Client: Which surface does my 64-residue minibinder cover on YwnH, a putative phosphinothricin acetyltransferase from Alphaproteobacteria?

The target is: MRDDGPSTRIAPITLDDVEGFHAALDSVARERRFLASFEAPPLEAAQVFVEANLREGNPHFVAHEGGRIVGWCDIKRSGRPVHAHCGVMGMGVVADRRGAGIGRALLGATLAAARAAGLLRVDLDVRAANTPAIALYERMGFRHEGRKVAAYNVDGAFDDLLVMGLVWPEGAAG

The starting binder is: MVEYIEGNPAFPVGNGLYIVIDEDDDFLVWRYKDGEFENLSFPLSPEEDALKLYERLREKYRNE

Folding the sequences together gives this model.
Amino acid sequence: MRDDGPSTRIAPITLDDVEGFHAALDSVARERRFLASFEAPPLEAAQVFVEANLREGNPHFVAHEGGRIVGWCDIKRSGRPVHAHCGVMGMGVVADRRGAGIGRALLGATLAAARAAGLLRVDLDVRAANTPAIALYERMGFRHEGRKVAAYNVDGAFDDLLVMGLVWPEGAAG
Amino acid sequence: MVEYIEGNPAFPVGNGLYIVIDEDDDFLVWRYKDGEFENLSFPLSPEEDALKLYERLREKYRNE
């Protein structure tokens, strides 16, 4: 019989999840390795962001595990009219739960919701040193679209920013 | 008077807070304190969401 690991549930975020989402984001940001910021915005900012995503129908999923949120993925539609068919993705998984397929499950659910909502393109930026994330994005259909050299400086360690995009056939086909 | 934060137009709104319009026409809330600027927000649209955040943060930081 197969051992049951921690039970992980991927679900759309609700307003009851804001504190858990904020805590997960803050823990990843404070690693100073993956995100552009070094700490989460204030809890009030997370509240407003989640309220906005729910109101606008922007896909925003969290991974629940034992009463804790251990990861998130969100796609916010562009505010600029010429980019209205595009969304920008953000995601993360807390350090102790990486490598267990949670990121793939979050991304899969969020991309499916974005496509169903009529988006044609999803954009993301990722640090060049984040090879596991890049590999995941490539497997999920993202393609490399650019490289901004030395775009990050974290404690004197420079890293490049990779620009990736996913375009669904509805957006790419004539 | 229009200021710029990281090349984006920035509008002071009191208590060291700024409403900033980014390259995607999304709105951000930033803070200036002790010689440094700090982004306090996710990208928000419409502007009303940034104003909601500003009002909540204004109360939080009114003694600063």

Consultant: It covers a hydrophobic patch around the target's F21, L25, P41, P42, A45, V48 and F49, bordered by charged residues including E39, E44, E51, R55, K76 and R80. All structures here are computed, so every binding effect is a prediction rather than a measurement. Each variant edits the incumbent, the best binder so far, and is compared with it.

Client: Does binding get worse or better with F42A and K60R?

Consultant: Much worse, the predictions say. The binder's loop residue F42 lies against target F21, L25, P41, A45, A46 and F49, while its helix residue K60 forms a salt bridge with target E44. The variant has no reliable placement. Arginine keeps the charge, so losing the ring is the likelier cause.

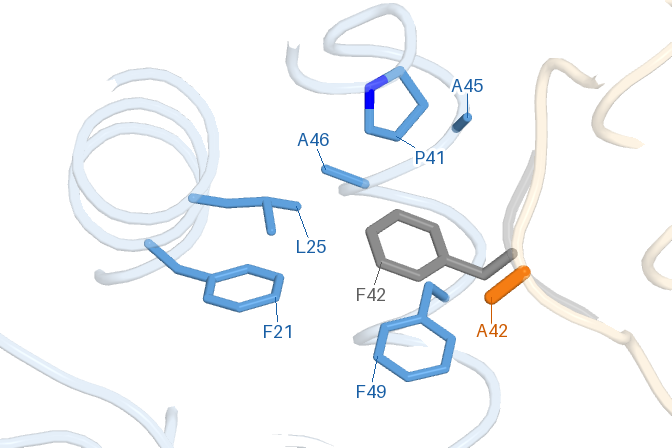
F42A, with the old side chain gray, the new one orange, and target F21, L25, P41, A45, A46 and F49 blue. The close-ups each come from a single predicted structure, whose polar contacts are dashed; a bond that most other predictions lack is treated as absent in the text.

Client: Is the L40G and K60S variant a tighter or a looser binder than the incumbent?

Consultant: Far looser, as modelled. The binder's loop residue L40 rests on target P42. Glycine removes that side chain and adds flexibility, while serine cannot replace the salt bridge to target E44. Either could explain why no clear binding arrangement emerges.

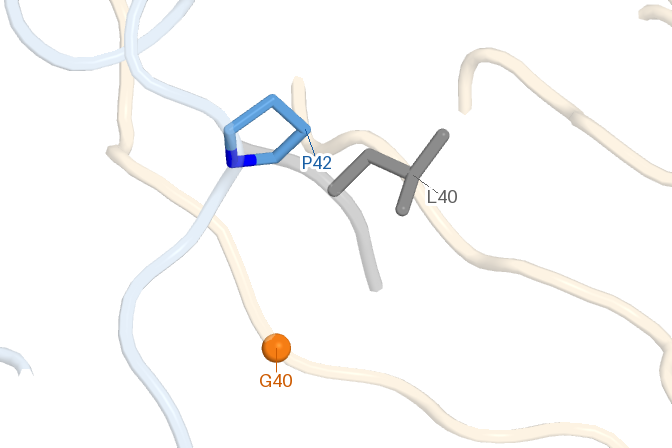
L40G overlaid on the incumbent's pose, beside target P42.

Client: Do D25L and K60Y compromise binding?

Consultant: Yes, severely, by prediction. D25, on the binder's third strand, pairs with target R80, as binder K60 does with target E44. Both replacements are uncharged, and the variant's position becomes uncertain. Losing both salt bridges is a plausible cause.

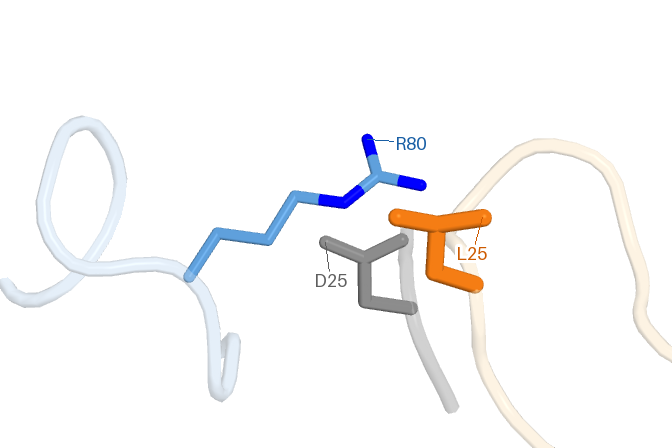
D25L beside target R80.

Client: Do D26T, F42V and D49V favour binding or disfavour it?

Consultant: They are predicted to disfavour it strongly. The binder's strand residue D26 pairs with target K76, and its helix residue D49 with target R55. Both charges disappear as the ring at 42 shrinks to valine. No dependable complex results, and the blame cannot be divided.

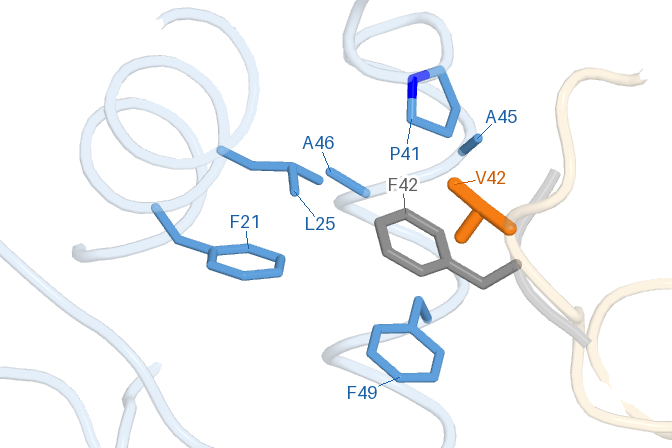
F42V overlaid on the incumbent's pose, among target F21, L25, P41, A45, A46 and F49.

Client: Is binding worse or better with S41W and R56W?

Consultant: Much worse, in the prediction. The binder's loop residue S41 only grazes target P41 and A45. Its helix residue R56 lies along target E44 and V48 and forms a salt bridge with E51. The variant finds no settled position, perhaps because the tryptophans crowd the interface or because that charge is gone.

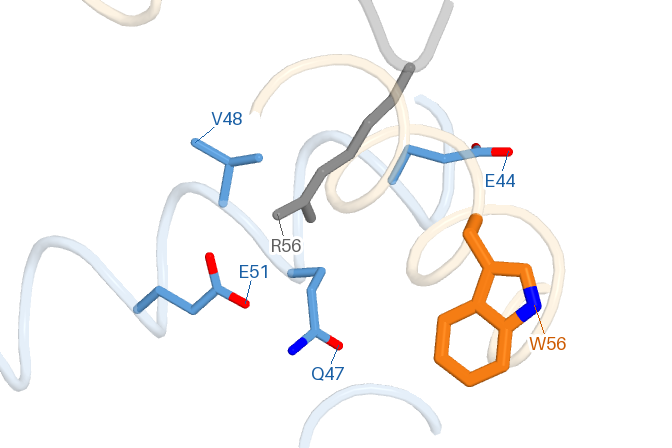
R56W overlaid on the incumbent's pose, near target E44, Q47, V48 and E51.

Client: Is the E23P and F42R variant tighter or looser?

Consultant: It is expected to be far looser. The backbone of binder loop residue E23 hydrogen-bonds to target R80, and proline may distort it. Arginine at 42 would bring a charge into the hydrophobic patch, which is usually costly. The placement is too uncertain to show new contacts.

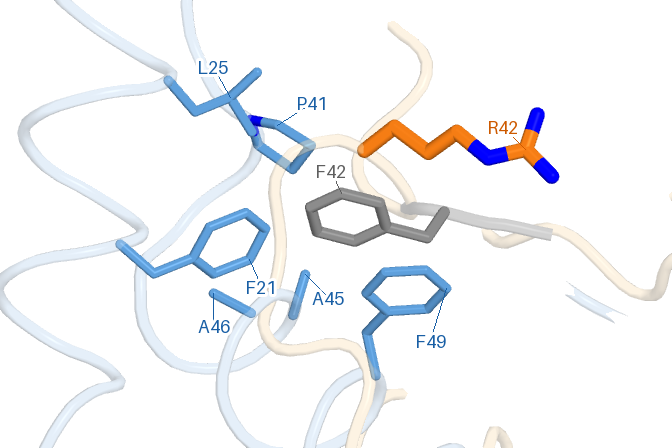
F42R overlaid on the incumbent's pose, among target F21, L25, P41, A45, A46 and F49.

Client: Do L17F and R58K compromise binding?

Consultant: No, they are a predicted improvement, and both carry forward into the new incumbent. Binder position 17 is on the second strand and 58 is in the helix. Neither touches the target consistently before or after, so the contacts do not explain the gain.

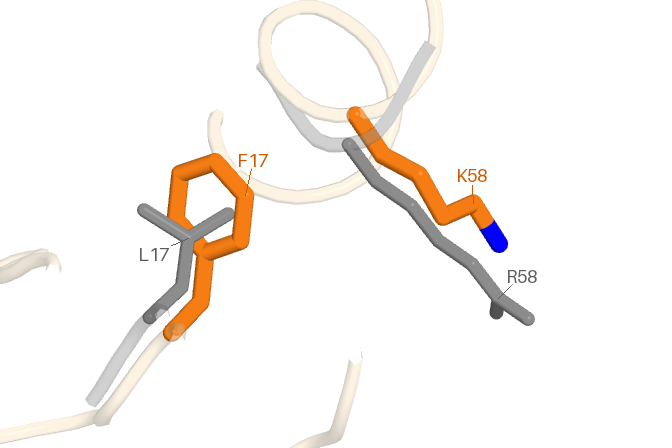
L17F and R58K, with no target residue near enough to be drawn.

Client: Do L44N and L57M favour binding or disfavour it?

Consultant: They heavily disfavour modelled binding. The binder's loop residue L44 sits against target V48 and F49, whereas asparagine leaves them for target K76. In the binder's helix, methionine keeps L57's contact with target P42 and adds E44. That suggests the lost hydrophobic packing at binder position 44 is the greater problem.

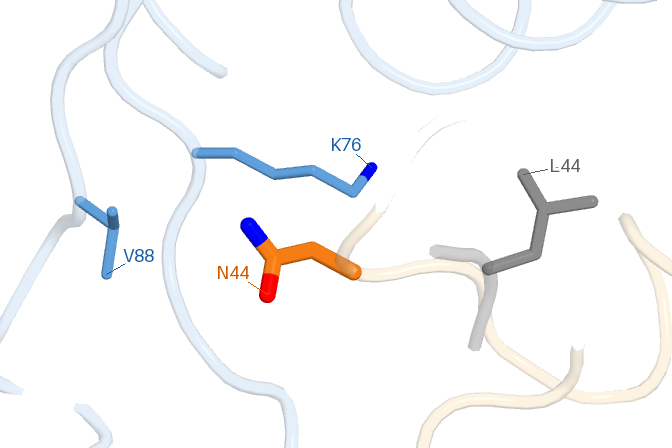
L44N near target K76 and V88, with the old binder overlaid on the new pose.

Client: Does binding get worse or better with F42V and L53V?

Consultant: Much worse, as computed. The binder's helix residue L53 nestles against target E44, A45 and V48, and F42 also touches A45. Valines remain hydrophobic but are smaller, so they probably leave this area underfilled. The variant cannot be placed with any certainty.

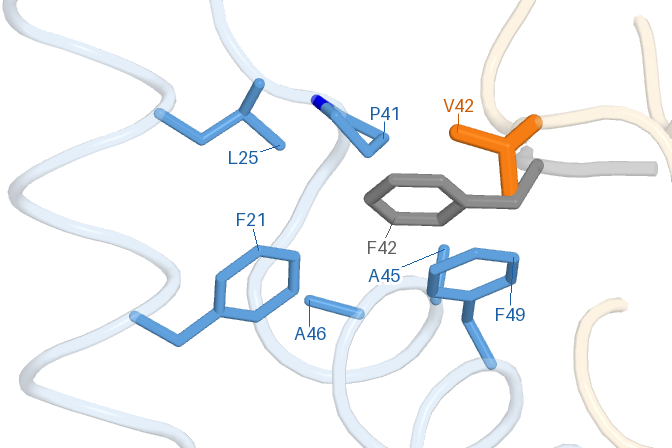
F42V among target F21, L25, P41, A45, A46 and F49.

Client: Is the F42L and L53Q variant tighter or looser?

Consultant: Far looser, by prediction, again without a trustworthy arrangement. Leucine at binder position 42 lacks the ring's broad face, and glutamine at 53 would put a polar group beside target A45 and V48. Either may spoil the packing.

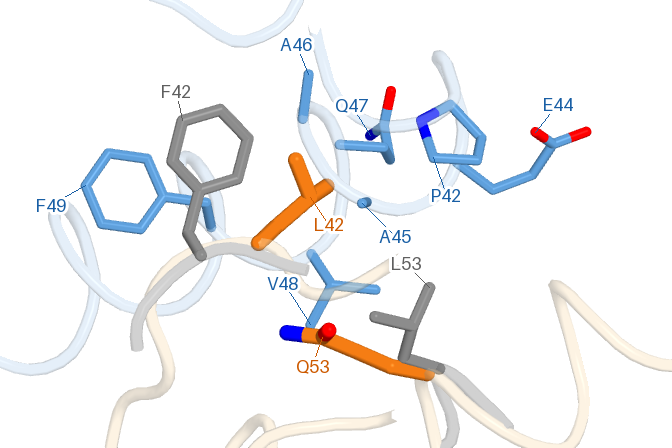
F42L and L53Q overlaid on the incumbent's pose, near target P42, E44, A45, A46, Q47, V48 and F49.

Client: Do E3D and P46K compromise binding?

Consultant: No, predicted binding improves, and both join the incumbent. Binder loop position 3 has no regular target contact either way. Loop residue P46 skims target R55 and E56, and lysine skims only E56. Elsewhere, binder S45 gains a hydrogen bond to the target's R77 backbone and binder K52 meets target V48, although binder P43 leaves target K76 and binder D49 nears the like-charged target E56. A small loop adjustment may help, but neither edit is isolated.

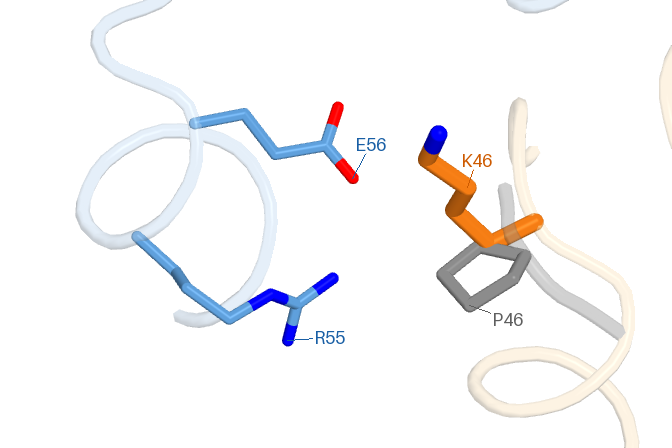
P46K near target R55 and E56.

Client: Do P43E and S45W favour binding or disfavour it?

Consultant: They disfavour it in the prediction. Binder loop position 43 only brushes target F49 and K76 with either side chain. Tryptophan at 45 lies against target E56, S78 and G79, but gives up serine's hydrogen bonds to target K76 and the R77 backbone. The added bulk seems a poor exchange for those bonds.

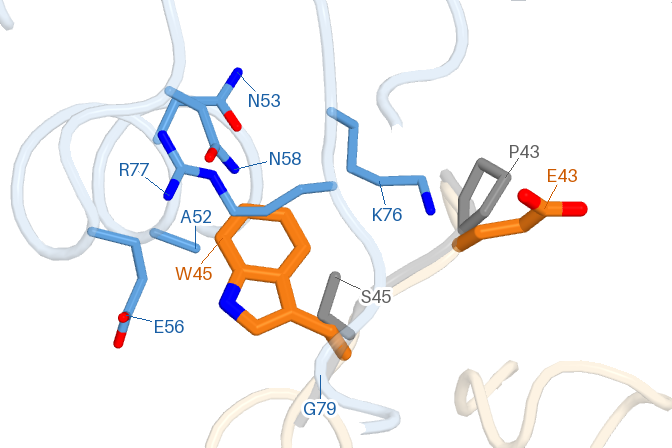
S45W and P43E near target A52, N53, E56, N58, K76, R77 and G79.

Client: Is binding worse or better with F11Y, P12D and E38K?

Consultant: Better, most likely, and all three enter the incumbent. Binder positions 11 and 12, on the first strand, make no lasting target contact before or after. Neither does the incumbent's E38, on the fourth strand, but lysine there forms a salt bridge with target E39. That is the most evident explanation, though the other edits may contribute. Binder P43 also regains target K76, while the contacts of binder S45 with target R77 and binder K52 with target V48 lapse.

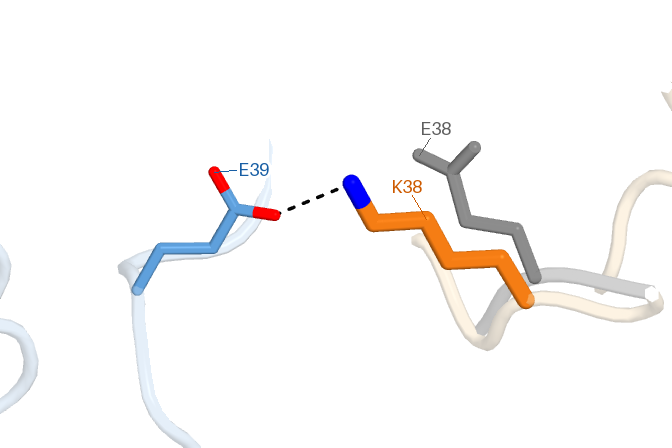
E38K beside target E39.

Client: Is the F42W and S45E variant tighter or looser?

Consultant: Looser, as modelled. Tryptophan touches the same target residues as binder F42. Glutamate at 45 rests on target R77, but loses the hydrogen bond to target K76 and sits near the like-charged E56. Binder P43 also leaves target K76, while binder D26 gains a hydrogen bond to the target's G79 backbone. The glutamate looks the likelier culprit, though tryptophan is not cleared.

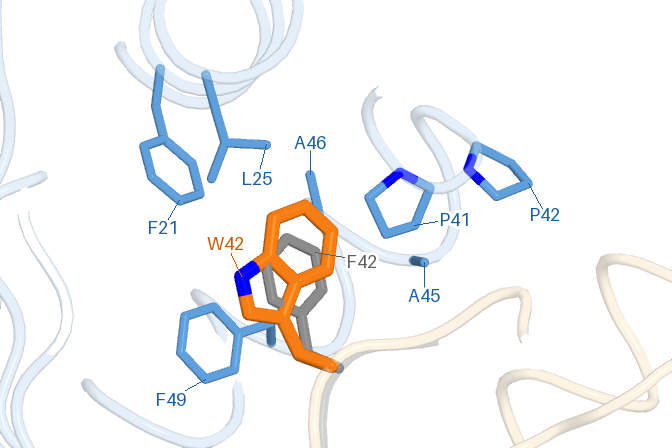
F42W among target F21, L25, P41, P42, A45, A46 and F49.

Client: Do F42I and L57A compromise binding?

Consultant: Yes, the predicted loss is large. Isoleucine keeps only target P41 and F49 from the ring's contacts. Alanine at 57 loses target P42 and hardly reaches E44. Binder K46 gains a salt bridge with target E56, and binder S45 switches its hydrogen bond from target K76 to the R77 backbone, but these apparently cannot offset the thinner packing.

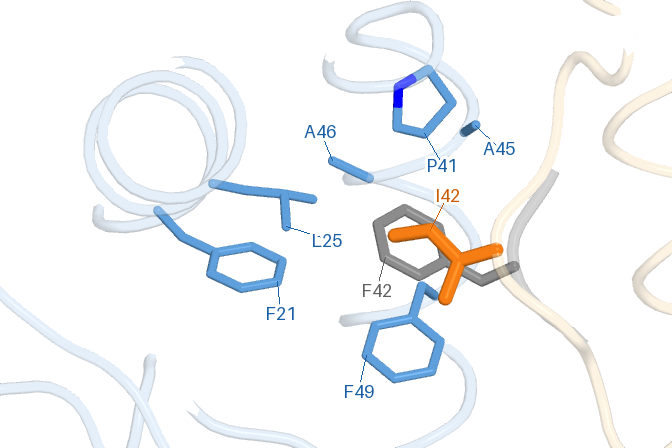
F42I among target F21, L25, P41, A45, A46 and F49.

Client: Do D26S, D49K and L53N favour binding or disfavour it?

Consultant: They are expected to disfavour it sharply, and no credible placement remains. Serine removes the salt bridge to target K76, lysine would face the positive target R55 that aspartate attracts, and asparagine makes the contact with target A45 and V48 polar. Any of these could contribute.

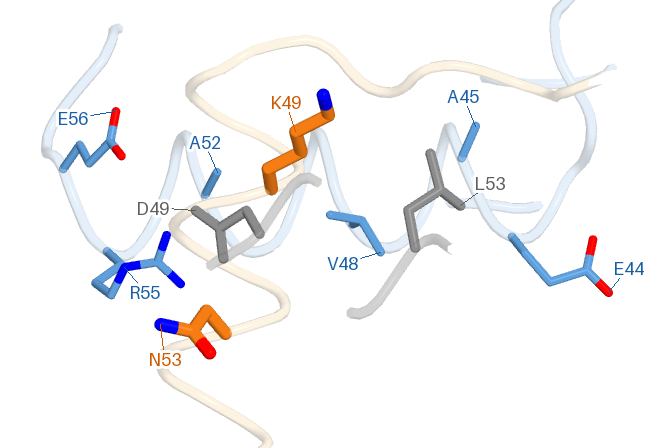
L53N and D49K overlaid on the incumbent's pose, near target E44, A45, V48, A52, R55 and E56.

Client: Does binding get worse or better with L44I and D49L?

Consultant: Worse, most likely. Binder L44 sits against target V48, while isoleucine only grazes V48 and K76. Leucine at 49 meets target A52 and removes a like-charge clash with E56, but sacrifices the salt bridge to R55. Binder D24 gains a backbone hydrogen bond with target G79, and binder S45 trades target K76 for E56. The lost packing and salt bridge may outweigh the gains.

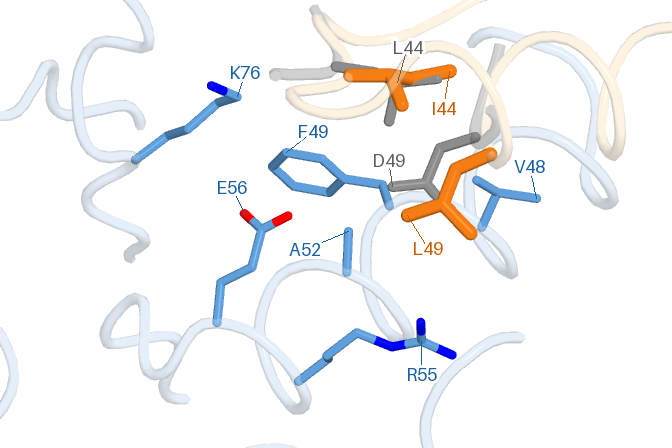
D49L and L44I near target V48, F49, A52, R55, E56 and K76.

Client: Which design is best overall?

Consultant: The incumbent carrying E3D, F11Y, P12D, L17F, E38K, P46K and R58K. It is predicted to bind far better than the start, with a confidently modelled interface.

Its sequence is: MVDYIEGNPAYDVGNGFYIVIDEDDDFLVWRYKDGEFKNLSFPLSKEEDALKLYERLKEKYRNE

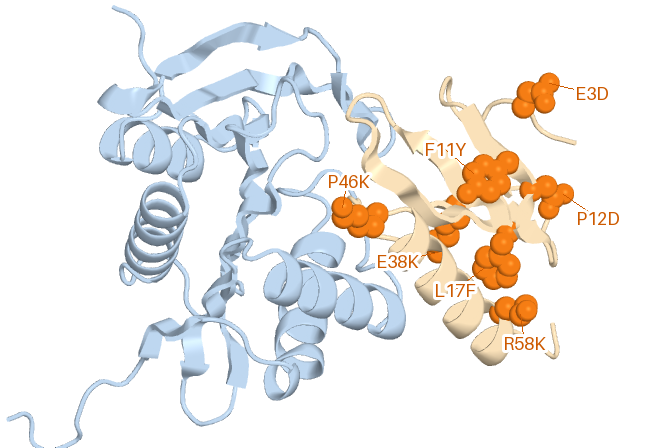
The whole final complex, with the target pale blue, the binder pale orange and side chains that differ from the start as orange spheres.

Client: What does this target want from a binder?

Consultant: The predictions favour a well-filled hydrophobic centre, though edits always come in groups, so individual preferences are inferences. Keep phenylalanine at binder position 42, against target F21, L25, P41, A45, A46 and F49. Surround it with the binder's leucines: L40 and L57 on target P42, L44 on target V48, and L53 on target A45 and V48.

Around the rim, they favour complementary charges. Binder D25, D26 and D49 pair with target R80, K76 and R55, respectively, and binder K38, R56 and K60 with target E39, E51 and E44. A small polar side chain suits binder position 45, where serine hydrogen-bonds to target K76.

Avoid smaller or polar side chains in the centre, bulk or negative charge at binder position 45, and removal of the rim's salt bridges. The predicted gains all come from variants that keep the central side chains and change peripheral or non-contacting positions.